The target is a proteic killer suppression protein from Bacteroidota, or possibly one domain of it, and the binder is an 86-residue minibinder.

Target sequence: MNIEFENAALEELYTNGATQDHQYKRLPKDIIKRYIKVVNYIKGVRRLEDLFLIKSLHYEKKKGDLNGVDAVWINDQYRLFFYSSPDETGIIVNALLFEISKHYE

Starting binder: DMETYERKVNLNGKDYSLDVDIEEFDDGTKEIWLFLFGVGIYFDYSIMPLDSTPKEIKKELVELAKKEFDDEEVEEVEKELKKIFQ

The two are predicted to dock like this:
Amino acid sequence: MNIEFENAALEELYTNGATQDHQYKRLPKDIIKRYIKVVNYIKGVRRLEDLFLIKSLHYEKKKGDLNGVDAVWINDQYRLFFYSSPDETGIIVNALLFEISKHYE
Amino acid sequence: DMETYERKVNLNGKDYSLDVDIEEFDDGTKEIWLFLFGVGIYFDYSIMPLDSTPKEIKKELVELAKKEFDDEEVEEVEKELKKIFQ
């Protein structure tokens, strides 16, 4: 899929392995490495539906308050949220990454 | 299950953290990740058979490093990898 970053912090984490952004500057190194791996898994698939084949991602389309948001696991505690969109052929191939979120259940 | 190794290495006067992650999957494969954390980051990975030997894993990590680093830098990476994979 085609990856875009909604904000500079998410891009810096992927390209530099670190960011000074207040929201993410304290992320543990193991979470940063896992985030990089997850972004690469998303890049490596042809289309959104192929994410279901990567069991470790636990891909879901969120409902309720996060309706229309796509989510994958970074680990047990962290989620990566993104928006997906089609290209001109109608196949959902674009991912706009917008948040690494700590998951509380 | 995942194994993680961390070494410090100096490549052409620049300090890096050399990280190796090895993750095993139910499909009979290993994912072998190379990270070099410095001013920026270099990373790459390879998928190998579950029964890959330490020597084979080291050889693959050296090949990944060659994609970004010159021969002298790769020699320094290989020296550190030899301490991990005998």

The site is mostly helical. It takes in the target's basic K29, K33, R34 and K37, along with I36, N40, Y41, I54 and the stretch from Y14 to G17. All structures and outcomes here are computed, and none has been measured in an experiment.

The starting design, the current lead at the outset, meets this site with four strands. The first carries E6, the second S17, D19, D21 and E23, the third E31, W33, F35 and F37, and the fourth I41 and F43.

The mutant combining D21E and F35Y ranks far lower than the start. On the second strand, the longer E21 keeps the salt bridges to target K33 and K37 but no longer rests against K37. On the third, F35 lies across target K33, I36 and K37, whereas Y35 reaches only K33. A hydroxyl may fit poorly on this largely nonpolar patch, though either edit could be responsible.

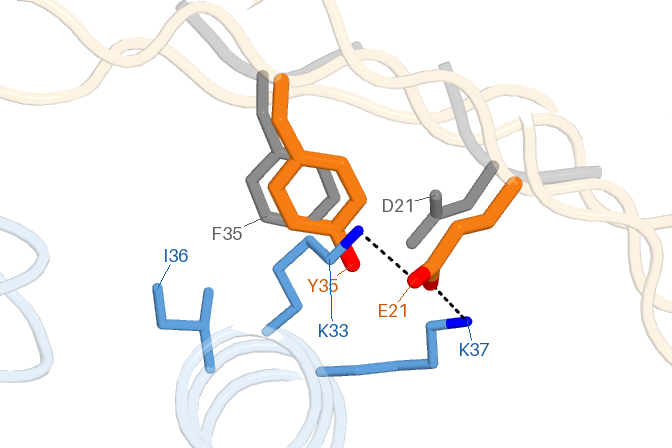
D21E and F35Y beside target K33, I36 and K37, with old side chains in gray, new ones in orange and target residues in blue. In every panel, a dashed line is a polar contact in that particular model; the discussion ignores those that don't recur across predictions.

F35W alone is expected to reduce affinity sharply. Tryptophan still touches target K33, I36 and K37, while binder E23 loses its salt bridge to target R34. The local contacts do not explain the drop, although the larger ring may sit awkwardly in a space that suits phenylalanine.

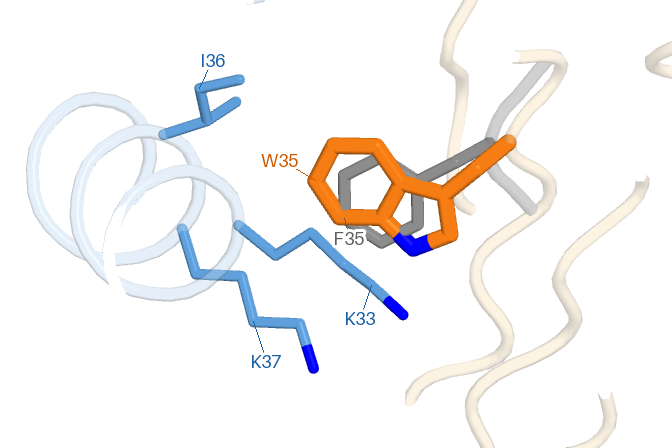
F35W with target K33, I36 and K37.

E31D, on the third strand, comes out behind in the prediction. Aspartate keeps the hydrogen bond to target Y41 but, being a methylene shorter, stops leaning on that residue. Binder W33 picks up contact with Y41, and the bridge from E23 to target R34 disappears. Keeping the charge and the hydrogen bond is apparently not enough.

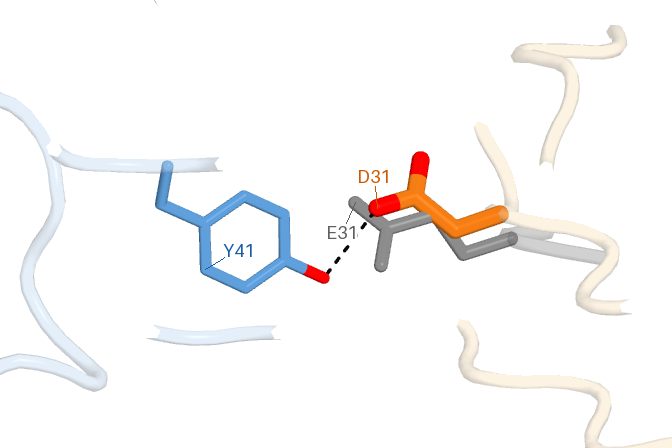
E31D next to target Y41.

With G40L, the binder is less likely to bind, by the model. This loop glycine only grazes target N16, and leucine finds no lasting contact. The interface offers little explanation, but glycine allows backbone angles that leucine disfavors, and the loop may need them.

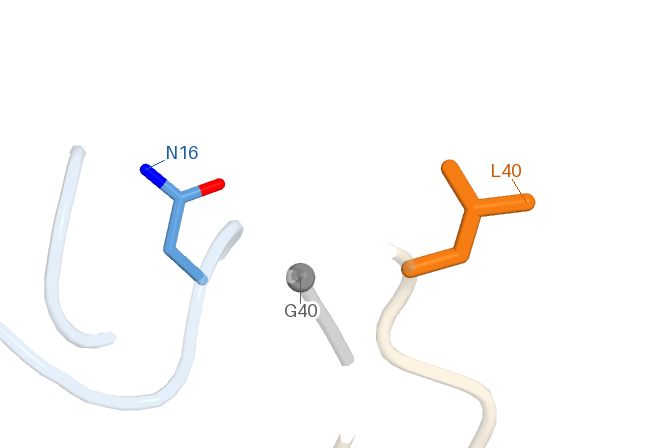
G40L near target N16.

D26S together with E31K ranks much lower. Loop residue 26 loses a faint contact with target K55, and residue 31 leaves target Y41 to hydrogen bond with the backbone of G44. The whole binder shifts, making some new contacts but breaking the links from S17 and D19 to target K29 and the bridge from D21 to target K33. Removing two acids and adding a lysine plausibly works against so basic a site.

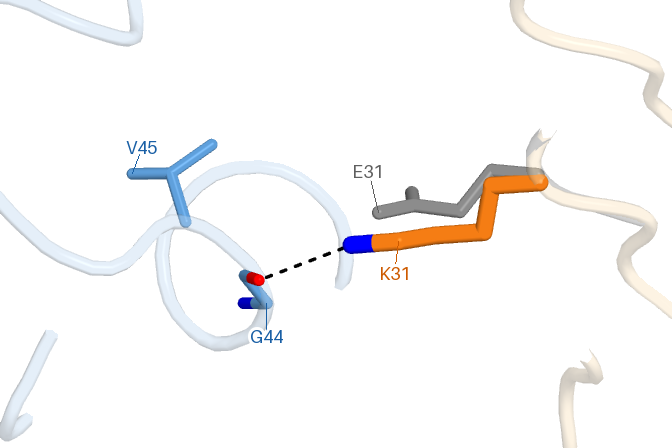
E31K with target G44 and V45, the old binder overlaid on the new pose.

The pair D26E and F35L falls far behind in the prediction. In the loop, E26 gains a salt bridge to target K55, but L35 holds only target K33 and lets go of I36 and K37. Losing the broad phenyl ring is the likelier cause, though the pairing leaves that unproven.

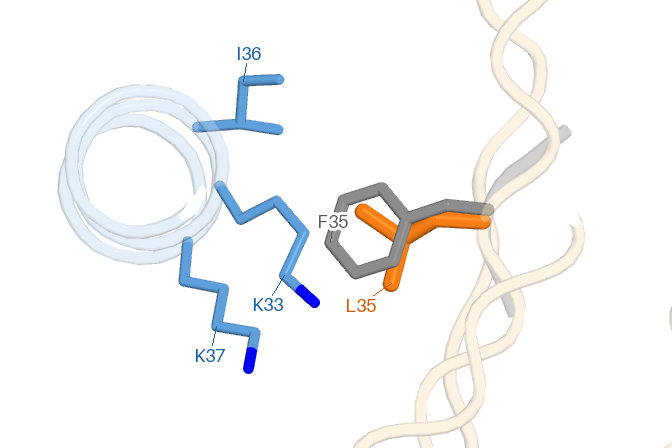
F35L against target K33, I36 and K37.

A mutant carrying D21M and E31M is far less likely to bind, by the model. It cannot be placed reliably on the target, so its contacts are unknown. Methionine can replace neither the salt bridges from D21 to target K33 and K37 nor, in any strong form, the hydrogen bond from E31 to target Y41.

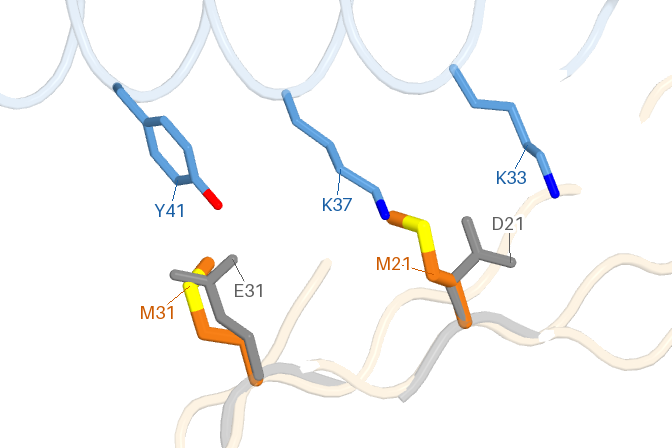
D21M and E31M overlaid on the earlier pose, with target K33, K37 and Y41.

D21Q with E23W also ranks far lower, and again the binding position is uncertain. These edits remove second-strand acids that pair with target K33, K37 and R34. This mutant and the previous one both neutralize D21, which suggests that its charge matters, although neither isolates it.

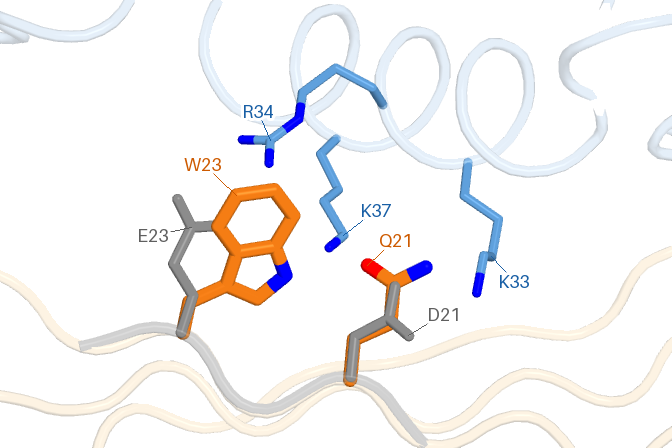
D21Q and E23W overlaid on the earlier pose, with target K33, R34 and K37.

F37N is expected to reduce affinity greatly. In the current lead, this third-strand ring lies against target K29 and K33, whose long hydrocarbon stems offer a nonpolar surface. With the small, polar asparagine no dependable complex emerges, so the ring probably helps seat the binder.

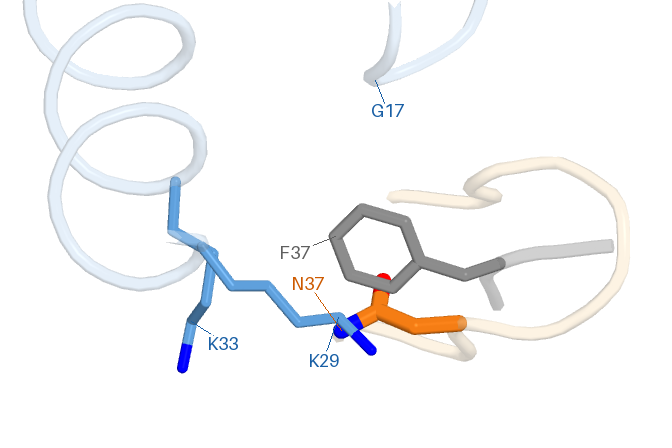
F37N with target G17, K29 and K33.

Combining D26T and E31Q puts the mutant behind in the prediction. Glutamine preserves both the hydrogen bond and the close contact with target Y41. However, T26 loses the slight touch on target K55, and binder E23 parts from target R34. The reduced negative charge may contribute, but the two edits cannot be separated.

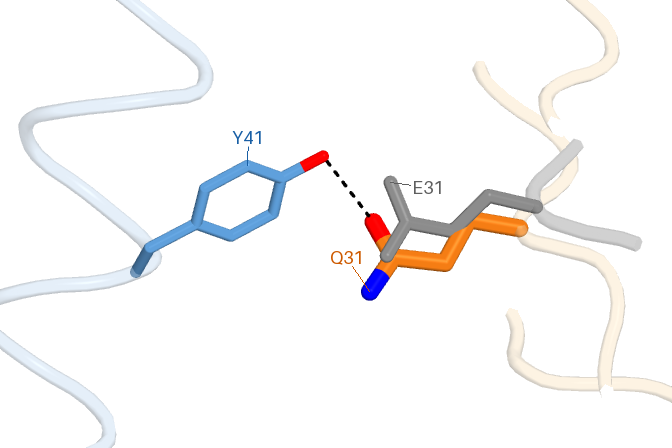
E31Q beside target Y41.

E31W with I41L ranks higher and becomes the current lead, so both edits carry forward. W31 trades the hydrogen bond to target Y41 for contact with both N40 and Y41. Binder F25 and W33 also close in on Y41, and E23 hydrogen bonds to it in place of bridging to target R34, so that bridge appears dispensable. On the fourth strand, L41 touches target N16 and G17 just as isoleucine does. The new aromatic cluster is an appealing explanation, but neither edit is tested alone.

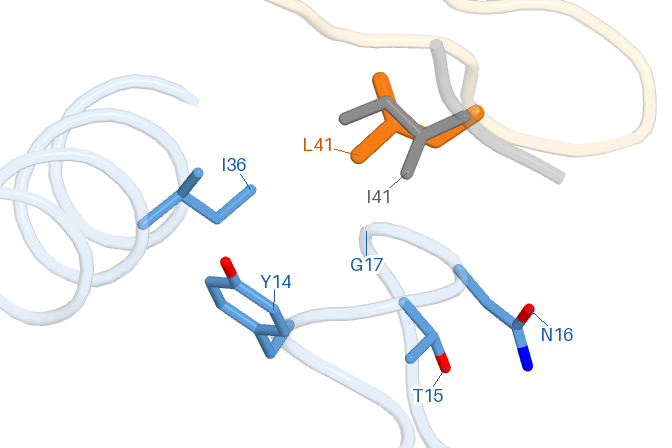
I41L with target Y14, T15, N16, G17 and I36.

E6W comes out far behind this new lead in the prediction. First-strand E6, which bridges to target K29 in the starting design, now only brushes K29 and K33, and tryptophan makes no stable contact. So small a change in contacts does not account for the result. Longer-range attraction to the lysines, or the stability of the binder's sheet, may be involved.

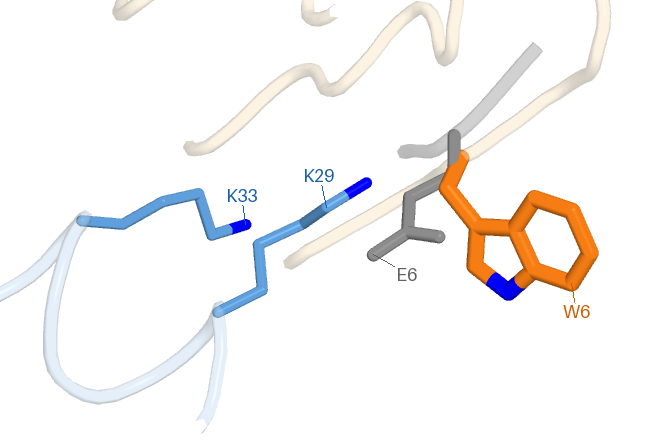
E6W near target K29 and K33.

L41S leaves predicted affinity about unchanged, and the current lead keeps its leucine. Serine gives up target G17 but stays against N16 and hydrogen bonds to its backbone. Binder F43 moves from target Y14 to N16 and G17, while W31 loses target N40. The gains and losses seem to cancel.

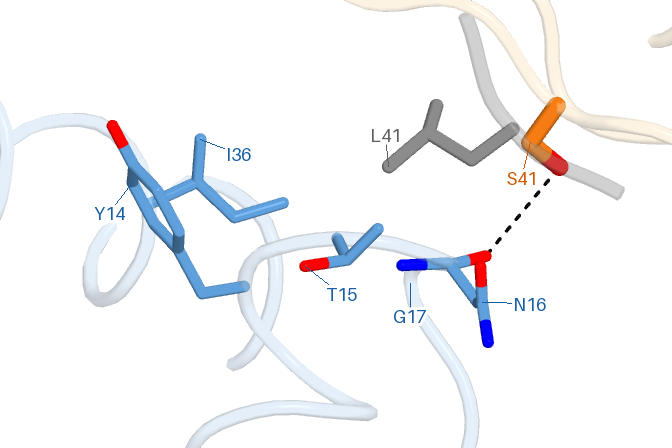
L41S with target Y14 through G17 and I36.

The mutant with E23S and L41P is much less likely to bind, by the model. The short S23 loses the hydrogen bond to target Y41, and P41 touches target N16 and I36 instead of N16 and G17. The binder settles differently, with S17 and D19 releasing target K29 and D21 losing its bridge to target K33. Proline lacks a backbone NH and may distort the fourth strand, though E23S could share the blame.

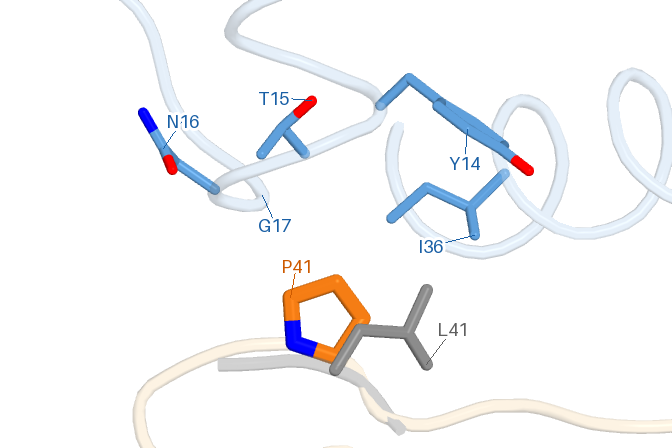
L41P with target Y14 through G17 and I36, the old binder overlaid on the new pose.

L41F is expected to enhance affinity, and this mutant takes over as the current lead. Phenylalanine retains leucine's contacts with target N16 and G17 and extends to T15 and I36. Here the gain belongs to a single edit, probably because the flat ring spans more of the surface between that stretch and the helix bearing I36.

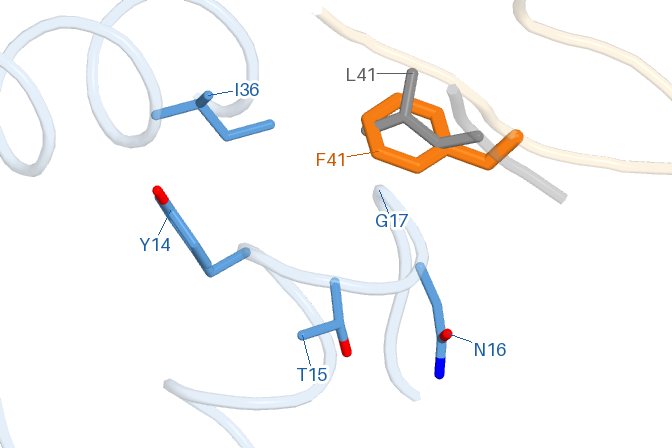
L41F with target Y14, T15, N16, G17 and I36.

F43L, on the same strand, ranks far below the current lead. F43 touches both target Y14 and I36, while leucine keeps only I36. A new hydrogen bond from binder W33 to target Y41 does not make up the difference. The position seems to need the reach or aromatic character of a ring, beyond simple hydrophobicity.

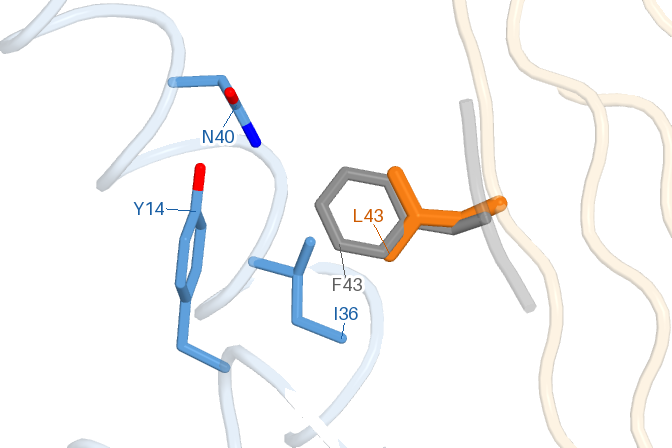
F43L beside target Y14, I36 and N40.

For F37L, the expectation is a large reduction in affinity. Where phenylalanine covers target K29 and K33, leucine merely skims K33. Binder S17 and D19 also lose their polar links to K29, which suggests that the ring holds this flexible lysine where they can reach it.

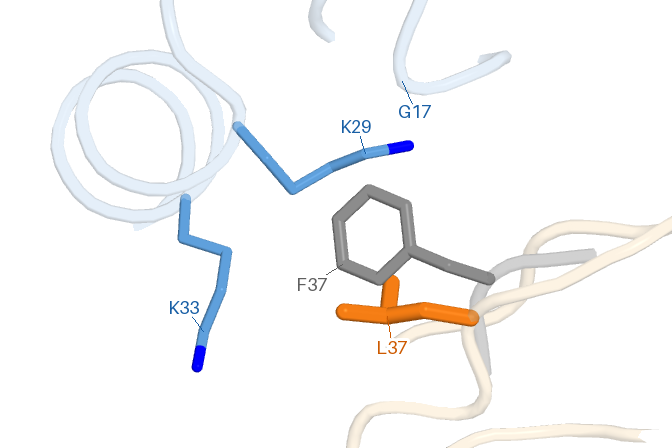
F37L with target G17, K29 and K33.

F37E likewise finishes far behind in the prediction. Glutamate lies against target K29 and forms a salt bridge with it, but abandons K33. Binder S17 and D19 again lose K29, and F41 loses target T15. Even a complementary charge seems a poor substitute for a ring across both lysines, in keeping with the asparagine and leucine results.

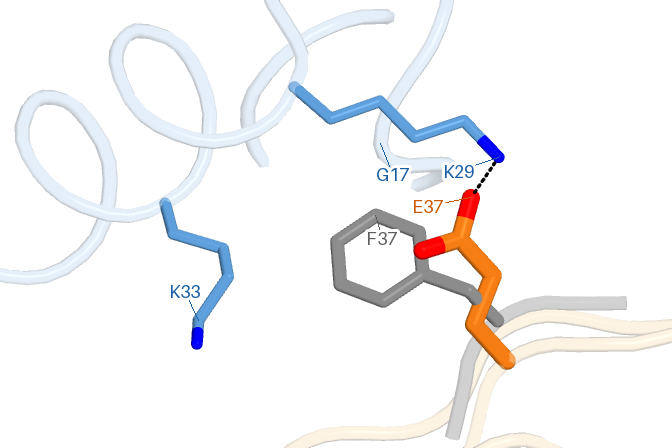
F37E near target G17, K29 and K33.

S17E ranks about level with the current lead and is not kept. On the second strand, serine's hydrogen bond to target K29 becomes a salt bridge. That lysine already pairs with binder D19, so another acid may add little.

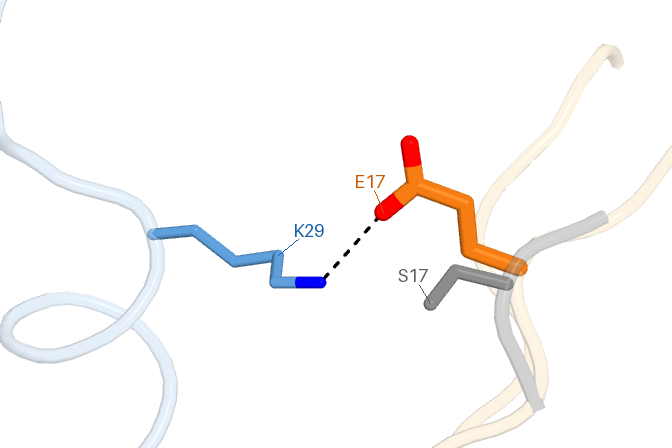
S17E next to target K29.

The best design overall carries E31W and I41F, the latter reached by way of leucine. It ranks far higher than the start, and its interface is predicted with confidence.

Final binder: DMETYERKVNLNGKDYSLDVDIEEFDDGTKWIWLFLFGVGFYFDYSIMPLDSTPKEIKKELVELAKKEFDDEEVEEVEKELKKIFQ

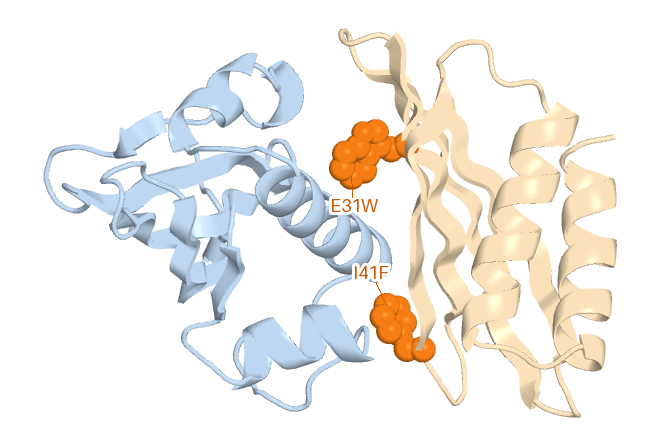
The whole final complex, with the target in pale blue, the binder in pale orange and the side chains that differ from the start as orange spheres.

Against this target, the predictions favor an aromatic face on the binder's third and fourth strands, bordered by acids on the second. Phenylalanine is preferred at binder positions 35 and 37, covering target I36 and the lysines K29, K33 and K37, and at 43, reaching target Y14 and I36. Position 41 is more tolerant, with serine matching leucine, but phenylalanine does best, joining target T15, N16 and G17 to I36. Around target N40 and Y41, the favored design gathers large rings, with W31 and W33 touching both, F25 on Y41 and Y45 on N40.

Along the polar border, the favored design keeps D19 and D21 paired with the target's lysines and E23 hydrogen bonded to target Y41, while either serine or glutamate serves at 17. Binder E6 and G40 are worth retaining despite their sparse contacts. The predictions disfavor replacing the phenylalanine at 35, 37 or 43, even with another hydrophobic residue or in exchange for a salt bridge. On the less certain evidence of paired edits, they also disfavor neutralizing D21, putting a positive charge at 31 and placing proline at 41.